# Designing a minibinder against a MoaD/ThiS family protein

The target was a MoaD/ThiS family protein from Actinomycetota, or possibly one domain of it.

Target sequence: MQVKVHFVGMFKHHTKDAEKEYELREEATVGELLLAVGRDYGRRLPEQMWDAAGERFHPTISAVRKGSTALESEEQLKEGDEIYIFTRMAGG

The starting binder had 88 residues: SLEDLEDVPVTIEVNGKTYTVNVPGRDPDRPDREILLAYFPGKNNIVNIYVIAYDPEDVDDEYDDYQVKQTVRVDEDGKITVLGVRLQ

Structure prediction before any mutation:
């Protein structure tokens, strides 16, 4: 199953890539995709974004489909999904 | 600045009801920027709405992208109250 990730805003500045394609198992979840992204890019990311020891993103890192609400970690992906990853601004 | 941005309509769902909320987000001088919309419901019918403007072809210029966070409250009668707006 192929999924495309788009890196948006400040996240894009750290990854130095605008996008990355992932080949995932059938029925892979958003959480599995985020794990793959974190393993690929974690060394480029500040500790405030990616917890290398726990292998998880900070909660302000969000994933959405275009024009949609934030995705839950357990939500299943589908072939040809395009997922946008960005950092929400804190506070406010 | 916020006053220079045009409104972007954002559709949100709160308690099974759908609302359209205008959020300042689009720079009319930069039609090349893509717009990403997202929203996050919280407690007490408060919703944080994000409009993220970015240039998909430029990974190096940290000042070219921005986001707007608008916080609203949806009252039981359906009235939308804007609690705050920030640009980053």
């Amino acid at each position: 199953m192929q999924v495309k990730v788009h890196f948006v805003g400040m996240f894009k500045h750290h990854t130095k890539d605008a996008e990355k394609e992932y080949e995932l198992r059938e029925e892979a979840t958003v959480g599995e995709l985020l794990l793959a992204v974190g393993r690929d890019y974690g060394r480029r990311l500040p500790e405030q974004m990616w917890d290398a020891a726990g292998e998880r993103f900070h909660p302000t890192i969000s994933a959405v489909r275009k024009g949609s609400t934030a995705l839950e970690s357990e939500e299943q992906l589908k072939e040809g999904d395009e997922i946008y990853i960005f950092t929400r601004m804190a506070g406010g | 600045s916020l006053e220079d941005l045009e409104d972007v309509p954002v559709t949100i769902e709160v308690n099974g009801k759908t609302y359209t909320v205008n959020v300042p987000g689009r720079d009319p001088d930069r039609p090349d920027r893509e717009i990403l919309l997202a929203y996050f419901p919280g407690k007490n019918n408060i919703v944080n709405i994000y409009v993220i403007a970015y240039d998909p072809e430029d990974v190096d210029d940290e000042y070219d992208d921005y986001q707007v966070k608008q916080t609203v409250r949806v009252d039981e009668d359906g009235k939308i109250t804007v609690l705050g707006v920030r640009l980053q």

The target's site comprised strand residues including Val8, Val64, Tyr84 and Phe86, the helical Lys12 and His13, loops at 16–18 and 66–70, and the tail from Arg88 to Gly92. All structures and binding changes here were computed by a model, and none was measured. Each mutant of the binder was compared with the template, the best design up to that point.

## 1. Position 69

Lysine 69 to methionine, in strand 5, left predicted binding essentially unchanged. Lysine had touched target Met89 and hydrogen-bonded to the Gly91 backbone. Methionine packed against both, perhaps trading the bond for comparable nonpolar contact. The starting design remained the template.

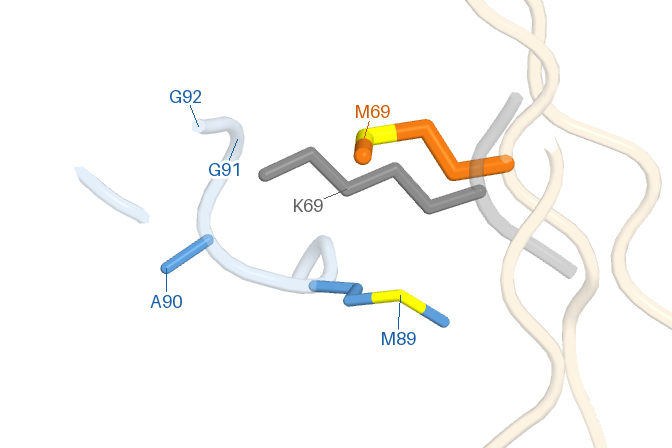
Lysine 69 (gray) to methionine (orange), with target Met89 through Gly92 (blue). These views use one predicted model apiece and draw its polar contacts as dashes; some don't hold up in repeat predictions, and the text doesn't count them.

## 2. Position 38

Alanine 38 to tyrosine, in strand 3, was predicted to destabilize the complex severely. Alanine had rested against target Phe86, whereas the mutant could not be placed reliably. The ring was probably too large for the space.

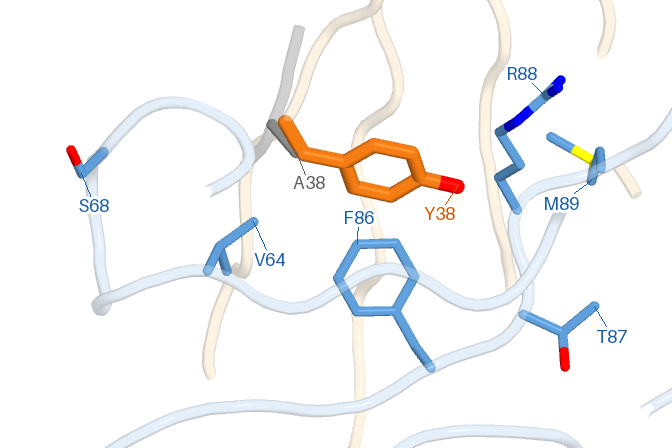
Alanine 38 to tyrosine, near target Val64 and Phe86.

## 3. Position 37

Leucine 37 to proline, in strand 3, was predicted to strengthen binding. Leucine had only grazed target Ser68. Proline lay against target Lys66 and Gly67 and formed a backbone hydrogen bond with Gly67, while binder Tyr39 gained one with Ser68. The rigid ring may have shaped the strand for pairing with this loop. This mutant became the template.

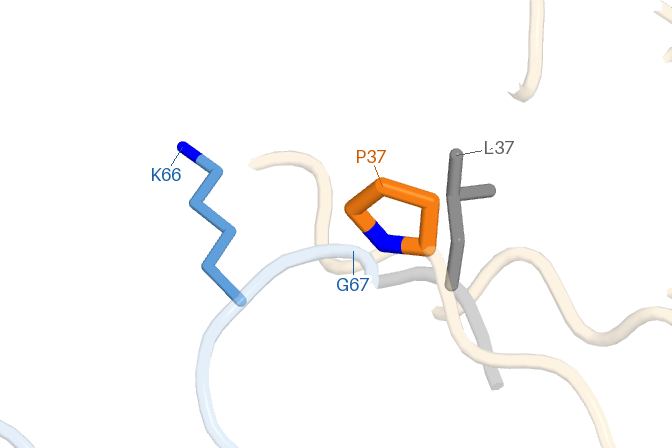
Leucine 37 to proline, beside target Lys66 and Gly67.

## 4. Position 23

Valine 23 to alanine, in strand 2, was neutral by the score and was not kept. Neither residue made lasting contact with the target.

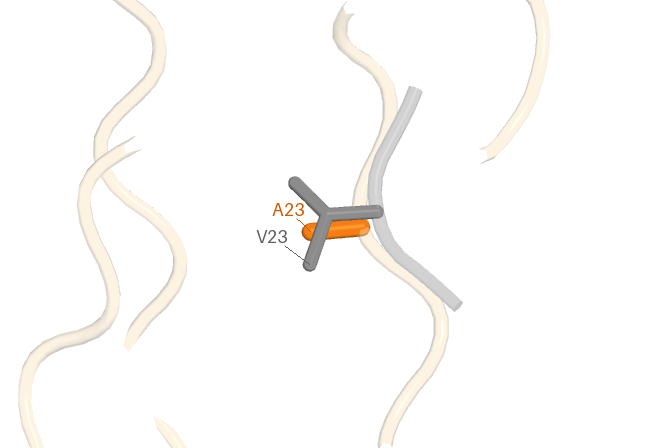
Valine 23 to alanine, with no target residue close enough to show.

## 5. Position 36

Leucine 36 to asparagine, in strand 3, was expected to give a much weaker binder. Leucine had reached target Val8, Val64, Lys66, Tyr84 and Phe86, while asparagine kept only Lys66 and Tyr84. A polar amide presumably suited this largely hydrophobic patch poorly.

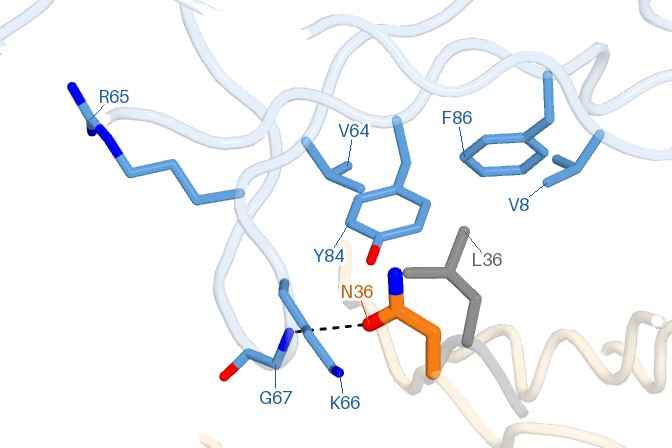
Leucine 36 to asparagine, among target Val8, Val64, Lys66, Tyr84 and Phe86.

## 6. Positions 38, 40, 58 and 62

This mutant combined alanine 38 to leucine and phenylalanine 40 to leucine in strand 3 with aspartate 58 to threonine and glutamate 62 to methionine in a loop. It was far inferior by the score. Three positions kept their partners, but Leu40 lost target Ser62 and Phe86, and binder Leu36 lost target Val8 and Phe86. Disturbed hydrophobic packing was a plausible cause, though no mutation was isolated.

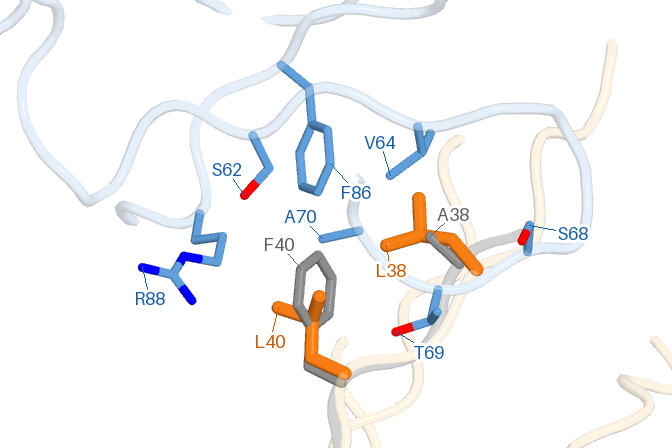
Phenylalanine 40 and alanine 38 to leucine, near target Ser62, Val64, Ala70, Phe86 and Arg88.

## 7. Positions 39, 50, 58 and 59

Tyrosine 39 to leucine (strand 3), tyrosine 50 to glutamate (strand 4), and the loop mutations aspartate 58 to glutamine and valine 59 to aspartate were together predicted to weaken binding greatly. No dependable bound arrangement emerged. Val59 had nestled among target Lys12, Lys16, Asp17 and Ala18, where a charge might be costly. The other mutations could also have contributed, since they replaced residues contacting target Ser68, Thr69, Arg88 and Lys12.

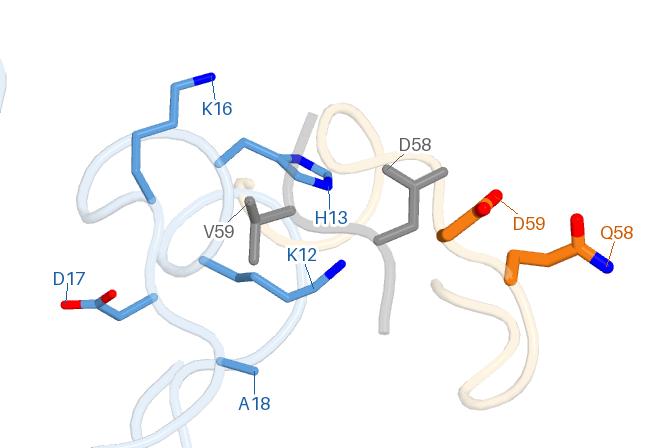
Valine 59 to aspartate and aspartate 58 to glutamine, overlaid on the template's pose near target Lys12, His13 and Lys16 through Ala18.

## 8. Positions 39, 52, 61 and 69

Tyrosine 39 to serine, isoleucine 52 to valine (strand 4), aspartate 61 to histidine (loop) and lysine 69 to proline were jointly predicted to destabilize the complex. Ser39 hydrogen-bonded to target Thr69 and Ala70 but lacked tyrosine's packing and its bond to Ser68. The shorter Val52 lost target Val8, while His61 and Pro69 lost hold of target His13 and Gly92, respectively. Several losses may have added up.

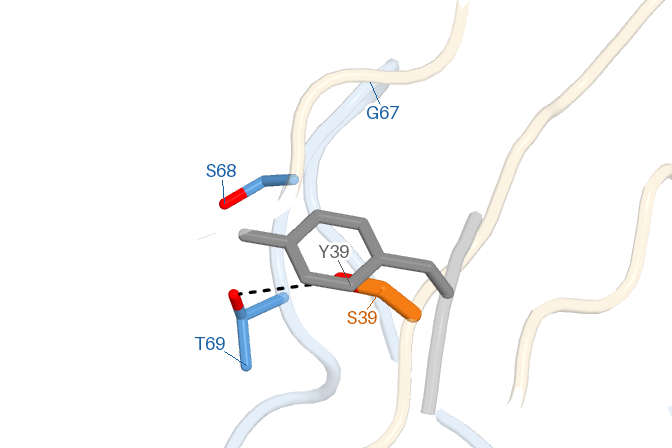
Tyrosine 39 to serine, beside target Gly67, Ser68 and Thr69.

## 9. Positions 40, 56, 62 and 67

Phenylalanine 40 to leucine, the loop mutations proline 56 to leucine and glutamate 62 to threonine, and glutamine 67 to valine (strand 5) gave a mutant expected to be a far weaker binder. Leu40 again lost target Ser62 and Phe86, suggesting, without proving, that the aromatic ring mattered. Thr62 left target His13, and Val67 lacked glutamine's bond to the target Thr87 backbone and its contact with Met89. Position 56 stayed peripheral.

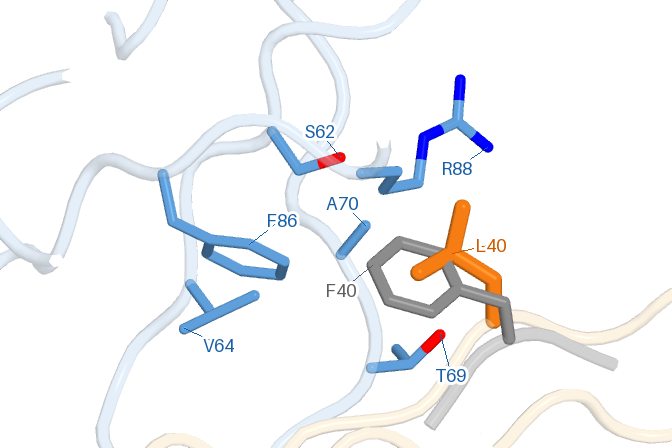
Phenylalanine 40 to leucine, near target Ser62, Ala70, Phe86 and Arg88.

## 10. Position 48

Asparagine 48 to serine, in strand 4, made no appreciable difference to predicted binding. Neither short polar side chain engaged the target steadily, and the template stood.

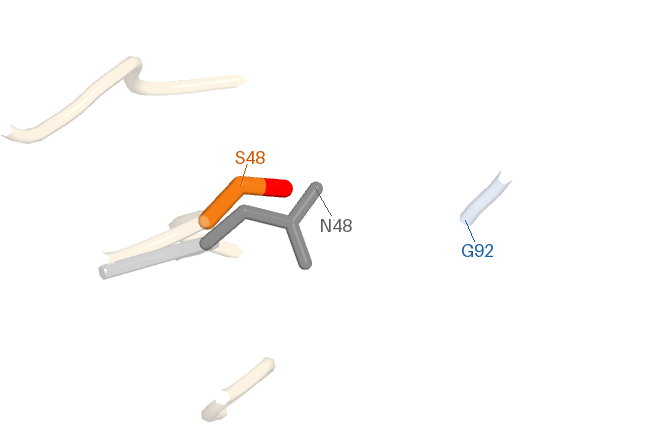
Asparagine 48 to serine, near target Gly92.

## 11. Positions 37, 50, 52 and 67

With proline 37 to phenylalanine, tyrosine 50 to phenylalanine, isoleucine 52 to threonine and glutamine 67 to proline, binding was predicted to weaken sharply. Phe37 kept the bond to target Gly67 but lost Lys66, and Phe50 still met target Arg88. Polar Thr52 lost target Phe86 and only brushed Val8, while Pro67 disengaged from the target's tail. Binder Leu36 also lost target Val64 and Phe86, so poorer hydrophobic packing may have contributed.

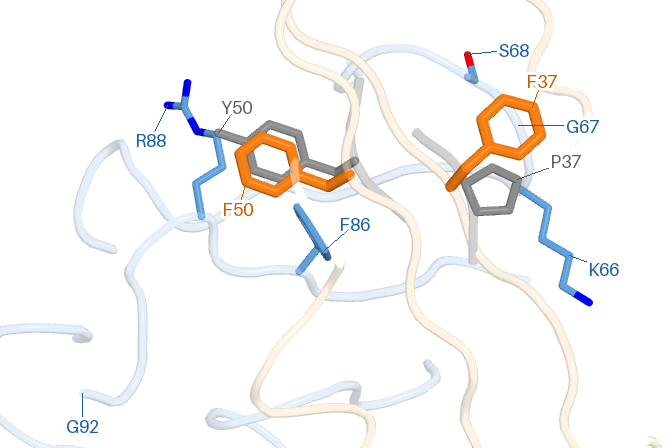
Proline 37 and tyrosine 50 to phenylalanine, near target Lys66, Gly67, Phe86 and Arg88.

## 12. Position 50

Tyrosine 50 to tryptophan was level with the template by the score and was not adopted. Either ring lay against target Arg88, as aromatics often do with arginine. Binder Gln67 lost its contacts with the target at no evident net cost.

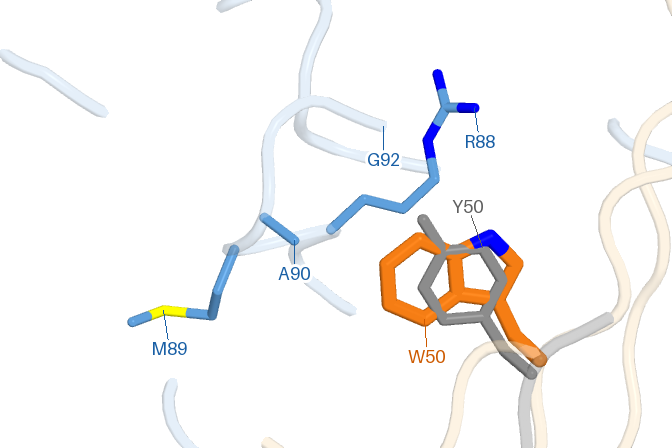
Tyrosine 50 to tryptophan, beside target Arg88 and Met89.

## 13. Position 62

Glutamate 62 to alanine was predicted neither to stabilize nor to destabilize the complex, so the template stayed. Alanine still touched target His13 and added Lys12, suggesting that the acid was dispensable. Binder Tyr63 gained contact with His13, perhaps offsetting losses such as the salt bridge from binder Asp60 to target Lys16.

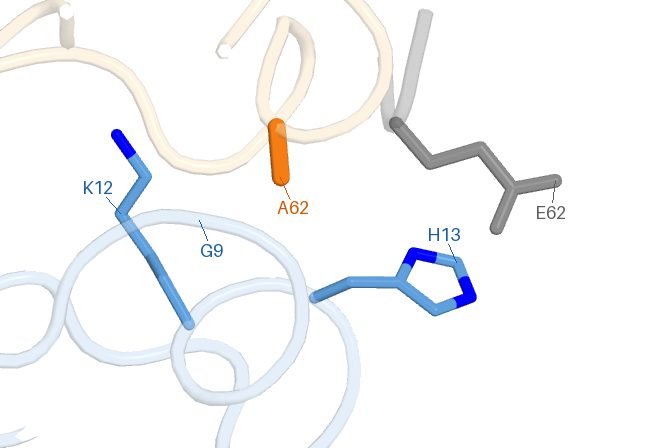
Glutamate 62 to alanine, near target Gly9, Lys12 and His13.

## 14. Positions 23, 69, 85 and 87

Valine 23 to alanine and lysine 69 to methionine, combined with valine 85 to isoleucine and leucine 87 to glutamate in strand 6, were predicted to stabilize the complex. Met69 packed against target Met89 and Gly91, replacing lysine's contacts with Gly92. Glu87 only skimmed target Met89, and Ala23 and Ile85 had no steady partners. The first two mutations had each been neutral alone, and the contacts did not explain the gain. All four entered the template.

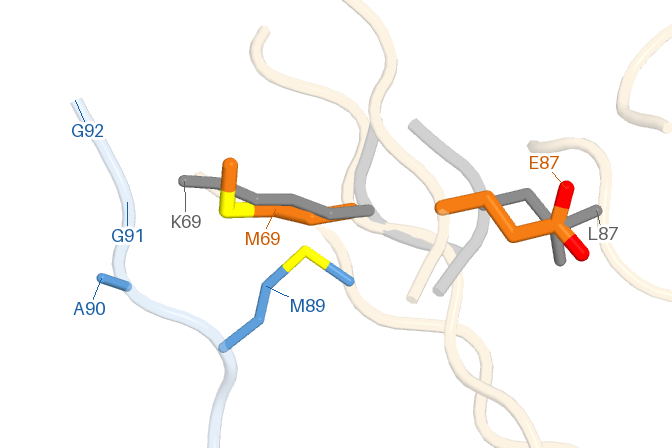
Lysine 69 to methionine and leucine 87 to glutamate, beside target Met89 through Gly92.

## 15. Position 57

Glutamate 57 to lysine, in a loop, was expected to bind about as well as the template, which was retained. The charge was reversed, but neither side chain held on to the target.

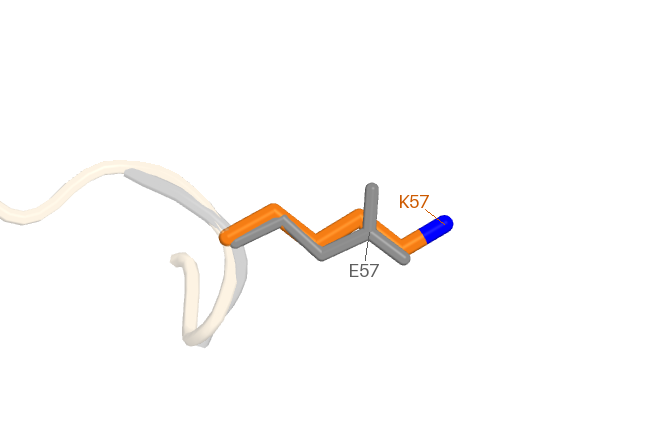
Glutamate 57 to lysine, with no target residue near enough to draw.

## 16. Positions 39, 62, 67 and 86

Tyrosine 39 to threonine, glutamate 62 to glutamine, glutamine 67 to alanine and arginine 86 to methionine (strand 6) made a mutant that was inferior by the score. Thr39 paired with the backbone of target Ser68 and Ala70 but lacked tyrosine's packing, and Gln62 kept target His13. Ala67 and Met86 could not replace the hydrogen bonds to the target backbone at Thr87, Met89 and Ala90. Binder Met69 also detached, so a looser grip on the tail was one likely factor.

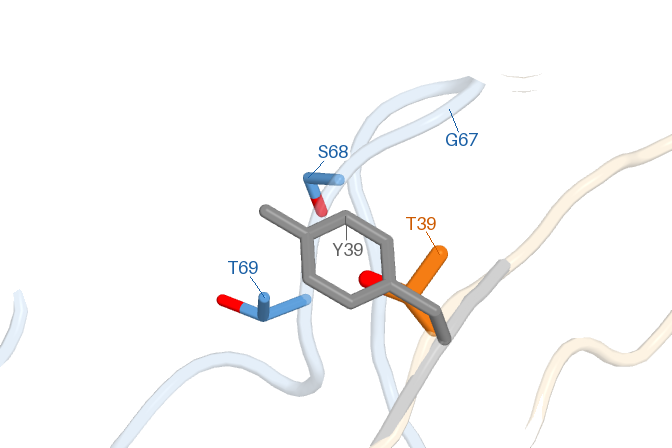
Tyrosine 39 to threonine, alongside target Gly67 through Thr69.

## 17. Positions 23, 37, 69 and 87

Alanine 23 to valine, proline 37 to leucine, methionine 69 to lysine and glutamate 87 to leucine, all reversions, were predicted to weaken binding. Leu37 kept the bond to target Gly67 but lost the packing there and on Lys66, and binder Tyr39 lost its bond to target Ser68. Lys69 bonded to target Gly91 again, while contacts at 23 and 87 were unchanged. The result fitted proline's earlier benefit without isolating it.

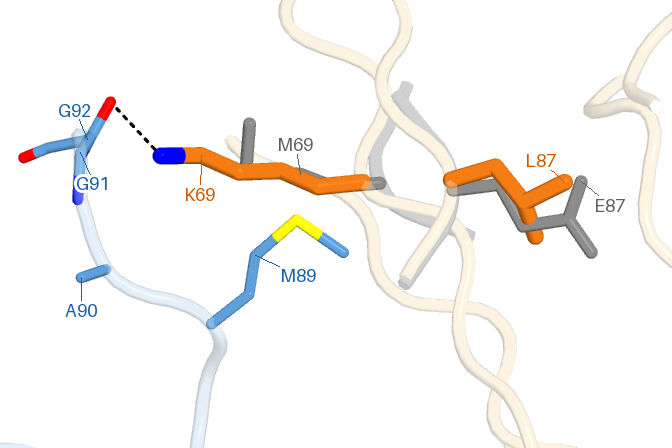
Methionine 69 to lysine and glutamate 87 to leucine, near target Met89 through Gly92.

## 18. Position 48

Asparagine 48 to glutamine was superior by the score and was adopted. Asparagine had only grazed target Gly91 and Gly92, whereas glutamine hydrogen-bonded to the Gly92 backbone. Its extra methylene probably supplied the reach that asparagine and serine lacked. Binder Tyr50 also gained contact with target Phe86, although a few contacts elsewhere were lost.

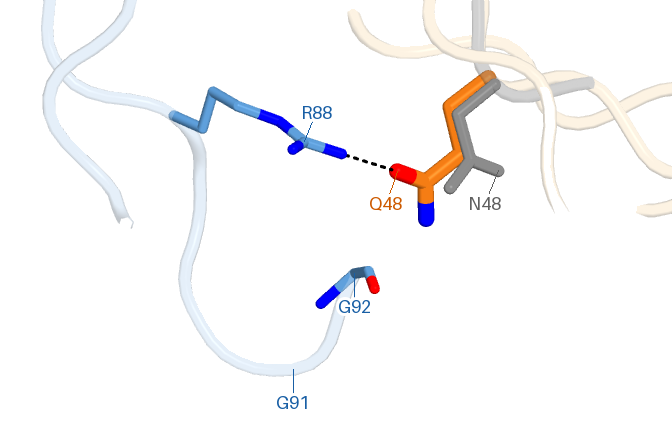
Asparagine 48 to glutamine, near target Arg88, Gly91 and Gly92.

## What the predictions favored

The best design carried Ala23, Pro37, Gln48, Met69, Ile85 and Glu87. It had a confidently modelled interface and was expected to be a much stronger binder than the starting design.

Final sequence: SLEDLEDVPVTIEVNGKTYTVNAPGRDPDRPDREILPAYFPGKNNIVQIYVIAYDPEDVDDEYDDYQVMQTVRVDEDGKITVLGIREQ

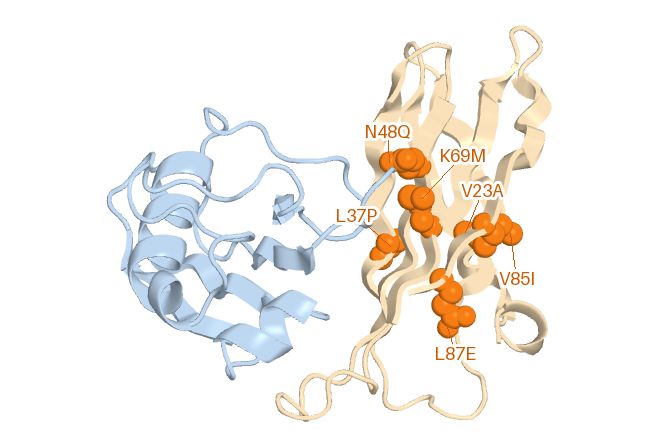
The final complex, with the target pale blue, the binder pale orange and the mutated side chains as orange spheres.

The predictions favored hydrophobic cover for the target patch around Val8, Val64 and Phe86, with leucine at binder position 36 and a small residue at 38. Phe40 and Ile52 also appeared worth keeping, though they were only changed in combinations. Pro37 and Tyr39 paired with the backbone of the target's 66–70 loop.

Along the target's tail, the favored design had an aromatic residue at binder position 50 against Arg88, and glutamines at 48 and 67 reaching backbone groups. Near the target's helix, binder Val59 supplied packing, and Asp60 and Asp65 formed salt bridges with target Lys16 and Lys12.

Binder positions 23, 57 and 62 tolerated the single mutations tried. The predictions argued most clearly against a polar residue at 36 and a bulky ring at 38, and more tentatively against stripping several packing or hydrogen-bonding side chains at once.